# Replacements in a minibinder against the 10 kDa chaperonin

Target, the 10 kDa chaperonin: MKLEALFNAIIVKPIEAEEQQHGNIIVPDMGNDKNQTGEVISVGPGQSTITGEFIKTISKVGDVVVLPTQGFTKLPYEGEEYWVGPENQVLAKINK

Starting binder: GRLTLSPAQYQRVFNALMIRIILVVNARDESPEARAEARERFREQYRERLPEYSAEDIREVARQLLERLRRLYPDRAPQADEAERFVEAVLDGQ

The two are predicted to dock like this:
């Protein structure tokens, strides 16, 4: 079964410390396990508000994002660990 | 309306429930002990993150979320049924 993000959620695969180099900014990973960097591997289509308006998810597969210490939840799958949470709680997107 | 939640409060409750439902939808066969531990962990997080909301408000948000899940993801109906039972079991344990 493939991992599937629903509604306004995204699923992120954590990037290992040695893989967390960024094109414009070099950020040493000095054992920071509270905020993680990861690659978005699945995005939900969006969600309807309480009034029924549909808000489309803006994250894209392949985005590299910085995750919060709370609001994202571990999702173990086939021996790997992923994180799932709502896209609006992503702290930053890393651009090249 | 039936809910007294502001849009921001609604979104917070929706997100908390949505994350748990996504875990259920993507879960594989887990032992009964693993499922029981997951329920208790969600109950702890629910009490920690949503202490101000009534069980009735949370149940109504869950009902709306599950209705949308069944409509948008009809091939996930068995998982939606399991998620509904999970949510009710957690809320009844208040």
């Amino acid at each position: 079964m493939k991992l599937e993000a629903l509604f306004n959620a995204i699923i992120v695969k954590p990037i290992e410390a040695e893989e967390q180099q960024h094109g414009n900014i070099i950020v040493p990973d000095m054992g920071n396990d509270k905020n993680q960097t990861g690659e978005v591997i699945s995005v939900g289509p969006g969600q309807s508000t309480i009034t029924g308006e549909f808000i489309k998810t803006i994250s894209k597969v392949g985005d590299v994002v910085v995750l919060p210490t709370q609001g994202f939840t571990k999702l173990p799958y086939e021996g790997e660990e992923y994180w799932v949470g709502p896209e609006n709680q992503v702290l930053a997107k890393i651009n090249k | 309306g039936r809910l007294t939640l502001s849009p921001a409060q609604y979104q917070r409750v929706f997100n908390a429930l949505m994350i748990r439902i996504i875990l259920v939808v993507n879960a594989r066969d887990e032992s009964p002990e693993a499922r029981a531990e997951a329920r208790e962990r969600f109950r702890e997080q629910y009490r920690e993150r949503l202490p101000e909301y009534s069980a009735e408000d949370i149940r109504e948000v869950a009902r709306q979320l599950l209705e949308r899940l069944r409509r948008l993801y009809p091939d996930r109906a068995p998982q939606a049924d399991e998620a509904e039972r999970f949510v009710e079991a957690v809320l009844d344990g208040q």

All structures and outcomes here are computed predictions, and none has been checked by experiment.

## Binder helices 1 to 3

Round 1 tries Ile22Trp in helix 1. The starting binder has no reliable docked position, so Ile22 has no assignable partners. The replacement is predicted to be harmful. The variant cannot be placed reliably either, leaving the cause unknown, and the start remains the incumbent.

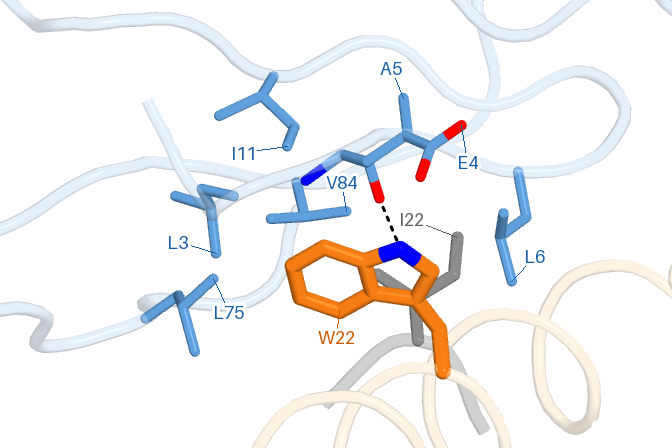
Ile22Trp is shown near target Leu6, Ile11 and Val84, with the old side chain gray, the new one orange and target residues blue. Dashes in these pictures mark polar contacts in a single prediction; only those that persist from model to model count as bonds in the text.

Round 2 makes Arg68Gln in helix 3, again with no known contacts for the old residue. The design scores far above the start and becomes the incumbent. A definite binding mode emerges, with Gln68 against target Phe7 and Ser48 and hydrogen-bonded to the Ser48 backbone. A shorter, neutral side chain probably suits this uncharged patch better than arginine.

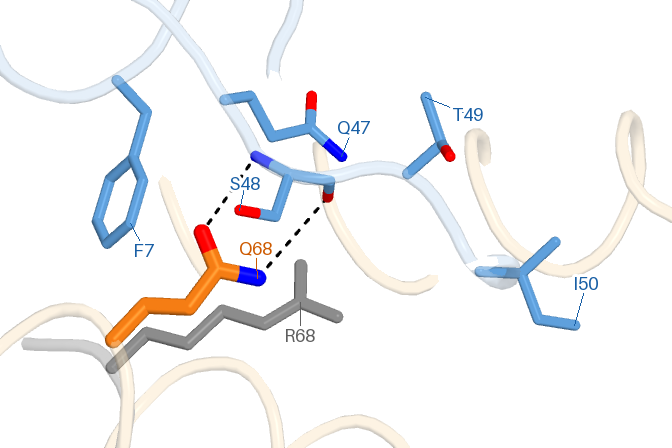
Arg68Gln is shown with target Phe7, Ser48 and Thr49.

Round 3 tests Asn26Val/Arg41Ala. Asn26, in helix 1, touches target Leu3 and hydrogen-bonds to the backbone of target Glu4; Arg41, in helix 2, has no persistent partner. The calculation disfavors the pair. Val26 only grazes target Leu6, and binder Ile19 and Ile22 lose target Val84. Valine's inability to form the side-chain hydrogen bond is a plausible cause, although Ala41 may contribute.

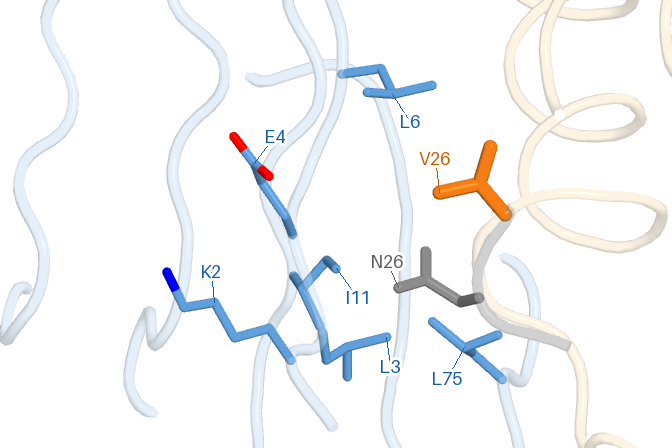
Asn26Val is shown with target Leu3, Glu4 and Leu6.

Round 4 brings Arg20Leu/Leu72Asn, in helices 1 and 3, where neither residue steadily touches the target. The design is predicted to bind better, and both replacements are kept. Neither makes lasting contact, but binder Met18, Ile21 and Val25 gain target Pro86, Phe7 and Leu6, respectively, suggesting that helix 1 settles more snugly. Gln68 loses target Ser48, so that hydrogen bond appears dispensable.

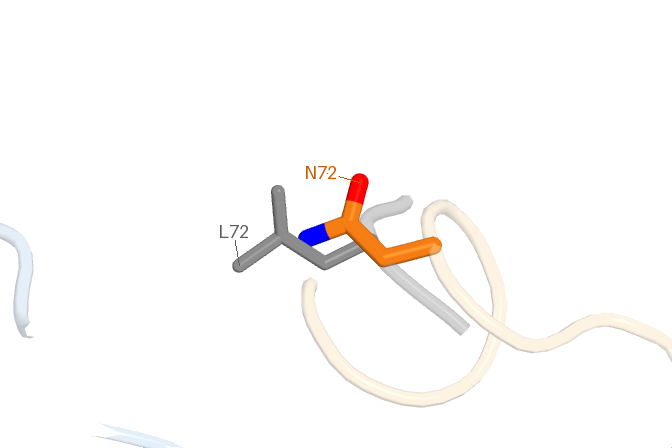
Leu72Asn is shown with no target residue near enough to draw.

## Helix 1 and the binder loops

Round 5 applies Asn15Met to a helix 1 residue resting on target Pro86. The modelled interaction gets much weaker. Met15 keeps that contact and reaches target Gln89, but binder Leu3, Gln11 and Phe14 lose their links to target Ile50, Gln47 and Phe7. The longer side chain may displace the beginning of the helix.

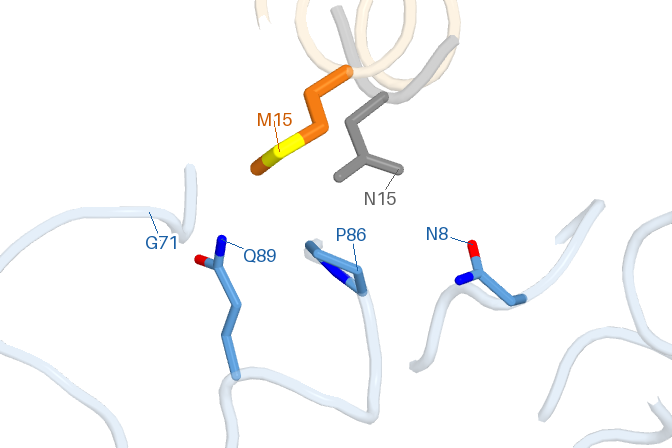
Asn15Met is shown with target Asn8, Pro86 and Gln89.

In round 6, Ile19Val shortens a helix 1 side chain lying against target Thr73 and Val84. It scores below the incumbent. Val19 reaches only Thr73, and binder Arg28 loses its salt bridge to target Glu4. Isoleucine's extra carbon seems to help span the two strand residues.

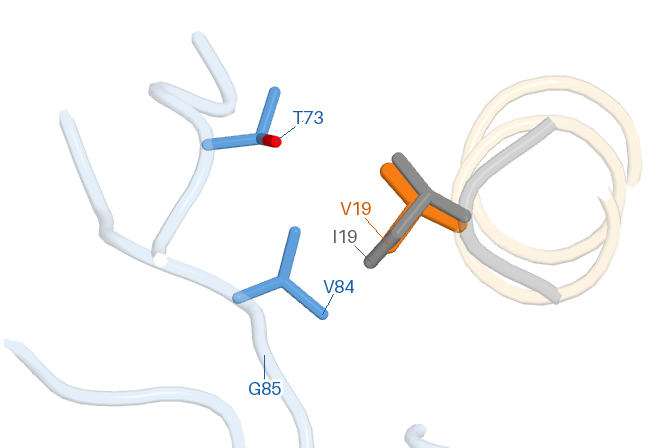
Ile19Val is shown with target Thr73 and Val84.

Round 7 tries Glu30Leu at a loop position that brushes target Tyr77 and Glu78. It is predicted to be harmless but brings no gain, so Glu30 stays. Leu30 merely skims target Pro76, suggesting a peripheral site. The salt bridge from Arg28 to target Glu4 disappears again, this time without evident cost.

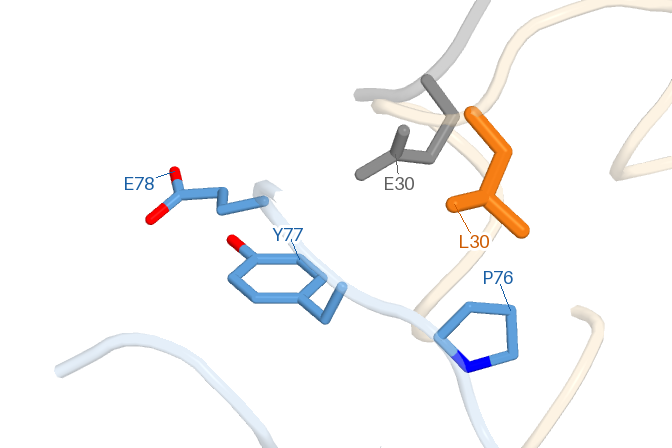
Glu30Leu is shown with target Pro76, Tyr77 and Glu78.

Round 8 combines Arg28His/Tyr73Ile. Arg28 pairs with target Glu4, while loop residue Tyr73 leans on target Leu6. The design is predicted to bind far worse. His28 has no lasting partner, Ile73 scarcely reaches the target, and binder Leu3, Gln11 and Phe14 lose contacts. Lost charge, lost aromatic surface or both could be responsible.

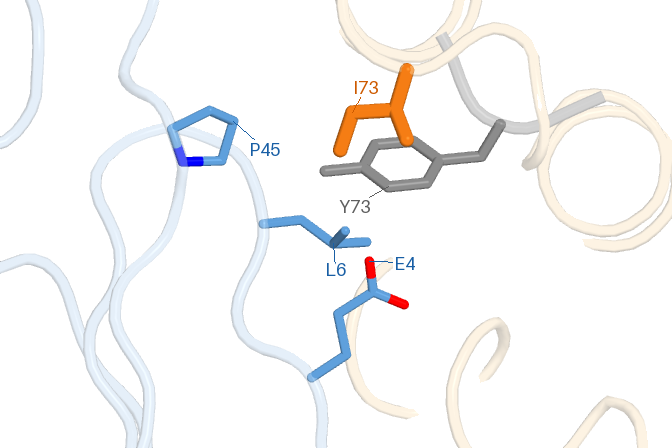
Tyr73Ile is shown with target Glu4, Leu6 and Pro45.

## Around target Thr73, Phe7 and Glu4

Round 9 makes Gln45Glu/Val87Leu. Gln45, in helix 2, lightly touches target Thr73, and Val87, in helix 4, has no regular target contact. The calculation favors the pair, which joins the incumbent. Glu45 hydrogen-bonds to Thr73, and binder Arg41 settles against the same residue. Carboxylate is a good acceptor for a threonine hydroxyl, though Leu87 could help indirectly from outside the interface.

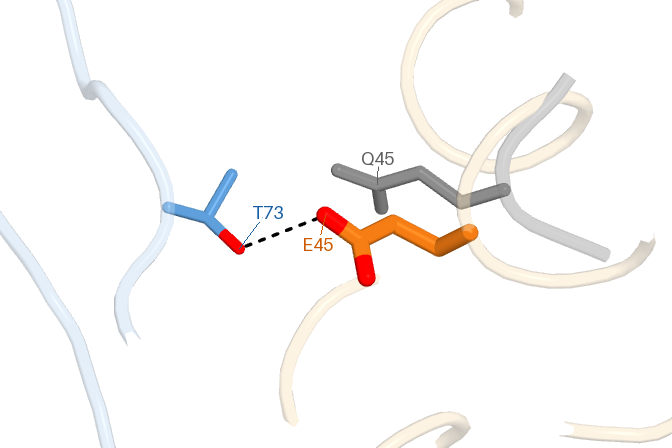
Gln45Glu is shown with target Thr73.

Round 10 tests Gln68Leu/Arg76Ser. Gln68 sits against target Phe7, and loop residue Arg76 forms a salt bridge with target Glu4. The result falls far below the incumbent. Leu68 hardly meets Phe7, Ser76 offers no substitute for the bridge, and binder Leu3, Gln11 and Phe14 again lose contacts. Either replacement may account for the decline.

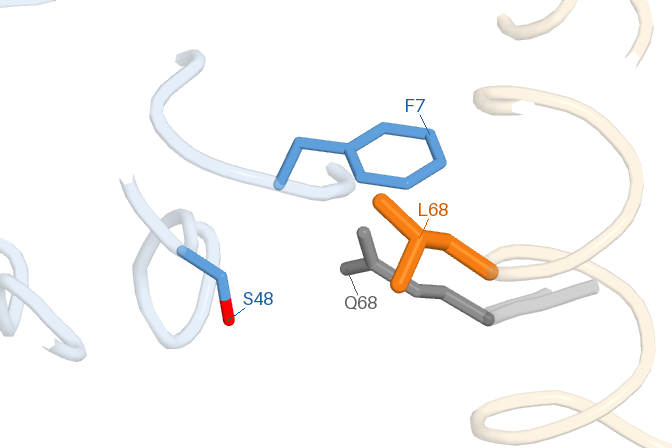
Gln68Leu is shown with target Phe7 and Ser48.

## Along helix 1 and the following loop

In round 11, Ile22Val trims a side chain nestled against target Leu6 and Val84. The modelled interaction gets stronger, and Val22 is carried forward. It keeps both partners, while binder Asn15 gains a hydrogen bond to target Asn8, Met18 leaves that residue, and Leu23 reaches target Leu75. Slightly less bulk may let the helix seat better.

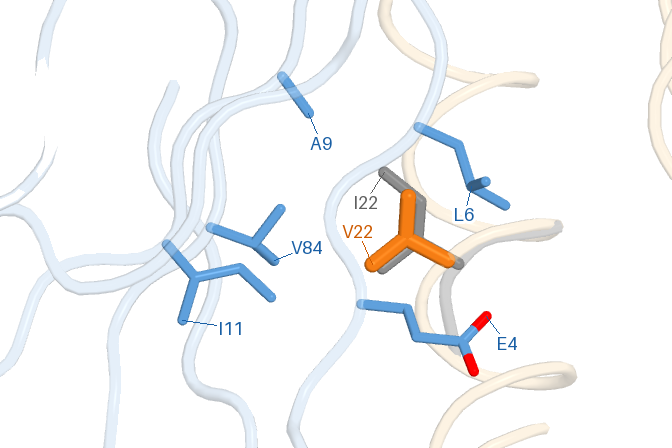
Ile22Val is shown with target Leu6, Ile11 and Val84.

Round 12 tries Asn15Tyr, where the asparagine now bonds to target Asn8 and touches target Pro86. The replacement is predicted to be very harmful. Tyr15 keeps Pro86 and bonds to target Asn88 instead, but binder Leu3, Tyr10 and Gln11 lose target Ile50, Thr49 and Gln47. As with methionine, a larger residue seems to gain a local contact by disturbing others.

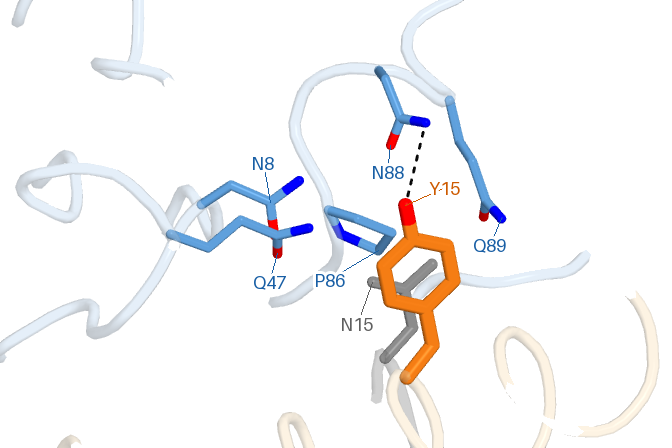
Asn15Tyr is shown with target Asn8, Pro86 and Asn88.

Round 13 pairs Val22Ala/Asn26Val. Val22 contacts target Leu6 and Val84; Asn26 contacts target Leu3, Glu4 and Leu75 and bonds to the Glu4 backbone. The calculation strongly disfavors the pair. Ala22 loses steady contact, and Val26 lies against target Leu75 and Tyr77 without the hydrogen bond. Alanine may be too small, but Val26 also belongs to the rejected pair of round 3, so the blame cannot be divided.

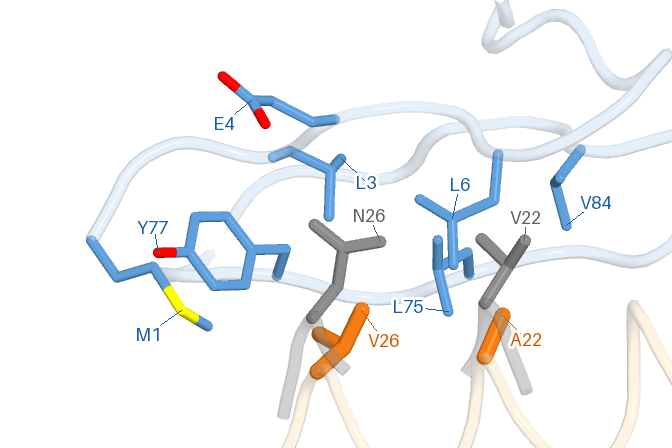
Val22Ala/Asn26Val is shown with target Glu4, Leu6, Leu75 and Val84.

Round 14 makes Glu30Leu/Gln79Glu. Glu30 grazes target Tyr77 and Glu78, and Gln79, in helix 4, has no consistent partner. The design is predicted to bind worse. Leu30 now rests on Tyr77, Glu79 remains unengaged, and binder Arg41 loses target Pro76. Since Glu30Leu alone is neutral in an earlier incumbent, suspicion falls on Glu79, but the contacts give no clear explanation.

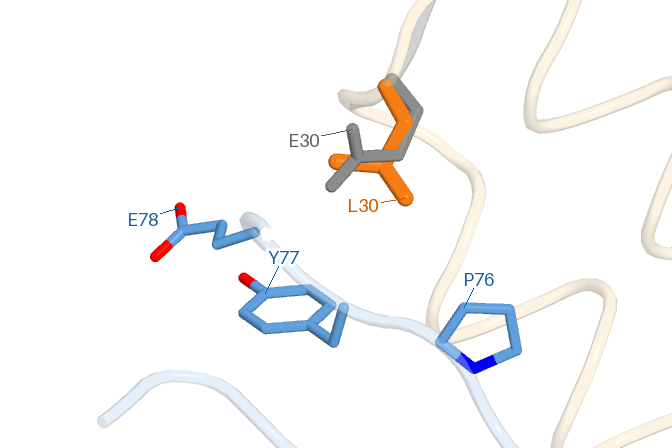
Glu30Leu is shown beside target Pro76, Tyr77 and Glu78.

## Target Leu6 to Ala9

Round 15 introduces Met18Gln/Ala77Pro. Met18 fits against target Phe7, Ala9 and Pro86, while Ala77, in helix 4, makes no stable contact. The modelled interaction weakens greatly. Gln18 hydrogen-bonds to target Asn8 and Ala9 but gives up Pro86, and binder Val22 and Val25 lose target Leu6. Polar bonds may be a poor exchange for hydrophobic packing here, though Pro77 could also distort the binder.

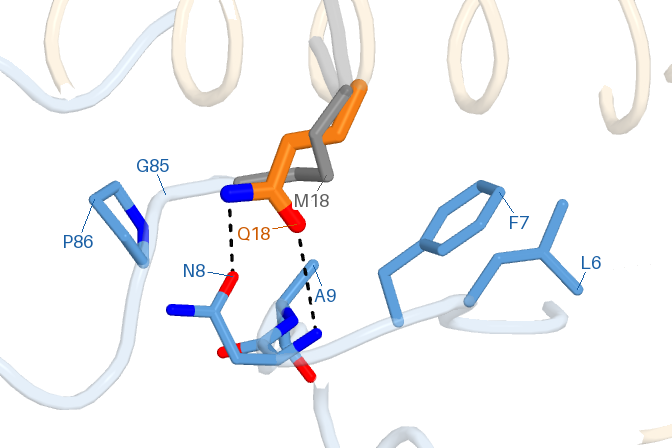
Met18Gln is shown with target Phe7, Asn8, Ala9 and Pro86.

Round 16 tests Ile21Val/Val22Ile. Ile21 touches target Phe7, and Val22 touches target Leu6 and Val84. The pair scores below the incumbent. Val21 loses Phe7 and only brushes Leu6; Ile22 keeps both partners, but binder Leu23 leaves target Leu75. Reversing round 11 probably costs something, and shortening position 21 may add to it.

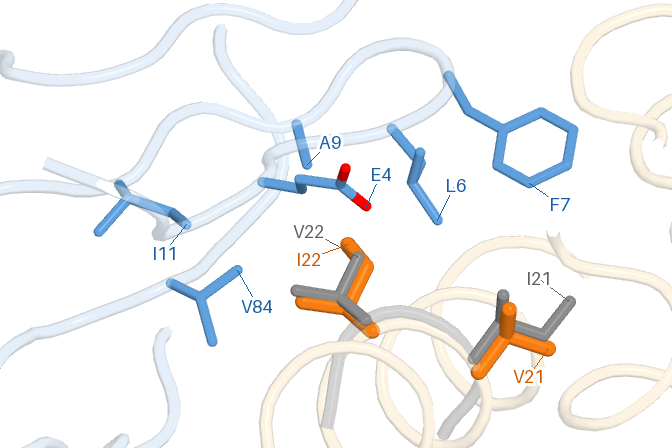
Ile21Val/Val22Ile is shown with target Leu6, Phe7 and Val84.

Round 17 tries Met18Gln/Leu65Phe. Met18 and helix 3 residue Leu65 both meet target Phe7, and Met18 also meets target Ala9 and Pro86. The design is predicted to bind far worse. No dependable binding mode remains, so its contacts cannot be read. Added polarity and bulk around Phe7 are possible causes.

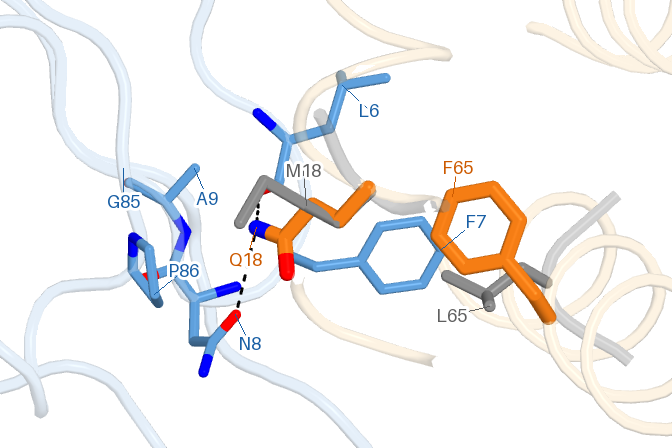
Met18Gln/Leu65Phe is shown with target Phe7, Ala9 and Pro86.

## Helix 2 at target Thr73

Round 18 makes Glu45Val. In the current incumbent, Glu45 rests against target Thr73 without the earlier hydrogen bond. The variant scores about level, and Glu45 stays. Val45 makes only glancing contact with Thr73, and binder Tyr10 loses target Thr49. The carboxylate appears inessential, which cautions against crediting it alone for round 9.

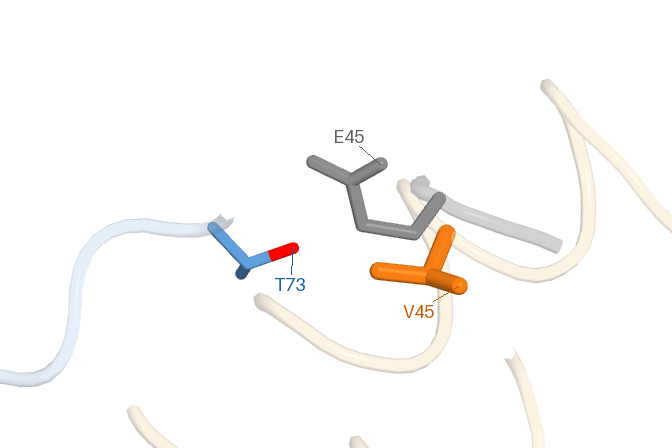
Glu45Val is shown with target Thr73.

## The whole interface

The best design comes from round 11 and carries Arg20Leu/Ile22Val/Gln45Glu/Arg68Gln/Leu72Asn/Val87Leu. It scores far above the start and has a confidently predicted interface.

Final binder: GRLTLSPAQYQRVFNALMILIVLVVNARDESPEARAEARERFREEYRERLPEYSAEDIREVARQLLEQLRRNYPDRAPQADEAERFLEAVLDGQ

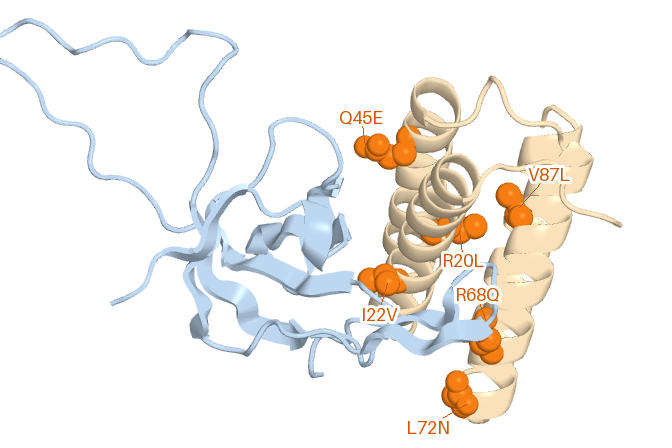
The final complex is shown with the target pale blue, the binder pale orange and side chains that differ from the start as orange spheres.

The predictions favor a hydrophobic face on binder helix 1, supported by helix 3. Binder Phe14, Met18, Ile21 and Leu65 gather around target Phe7, joined by glutamine in preference to arginine at 68. Binder Val22, Val25 and Tyr73 cover target Leu6, while Ile19 and Leu23 meet target Thr73 and Leu75. Small size differences matter: isoleucine is preferred at 19, but valine at 22.

Around this face, the favored design uses compact amides, with Asn15 bonding to target Asn8 and Asn26 to the target Glu4 backbone. Positively charged Arg28 and Arg76 pair with the Glu4 side chain. Binder Leu3, Tyr10 and Gln11 hold the target stretch from Gln47 to Ile50, where losses repeatedly accompany large predicted declines. Binder positions 30 and 45 appear more tolerant.

The calculations argue against large side chains at binder positions 15 and 22. On the less certain evidence of paired replacements, they also discourage alanine at 22, valine at 26, glutamine at 18 and removing the arginines beside target Glu4. They tend to favor preserving contacts along the whole of helix 1 over gaining a new one at a single position.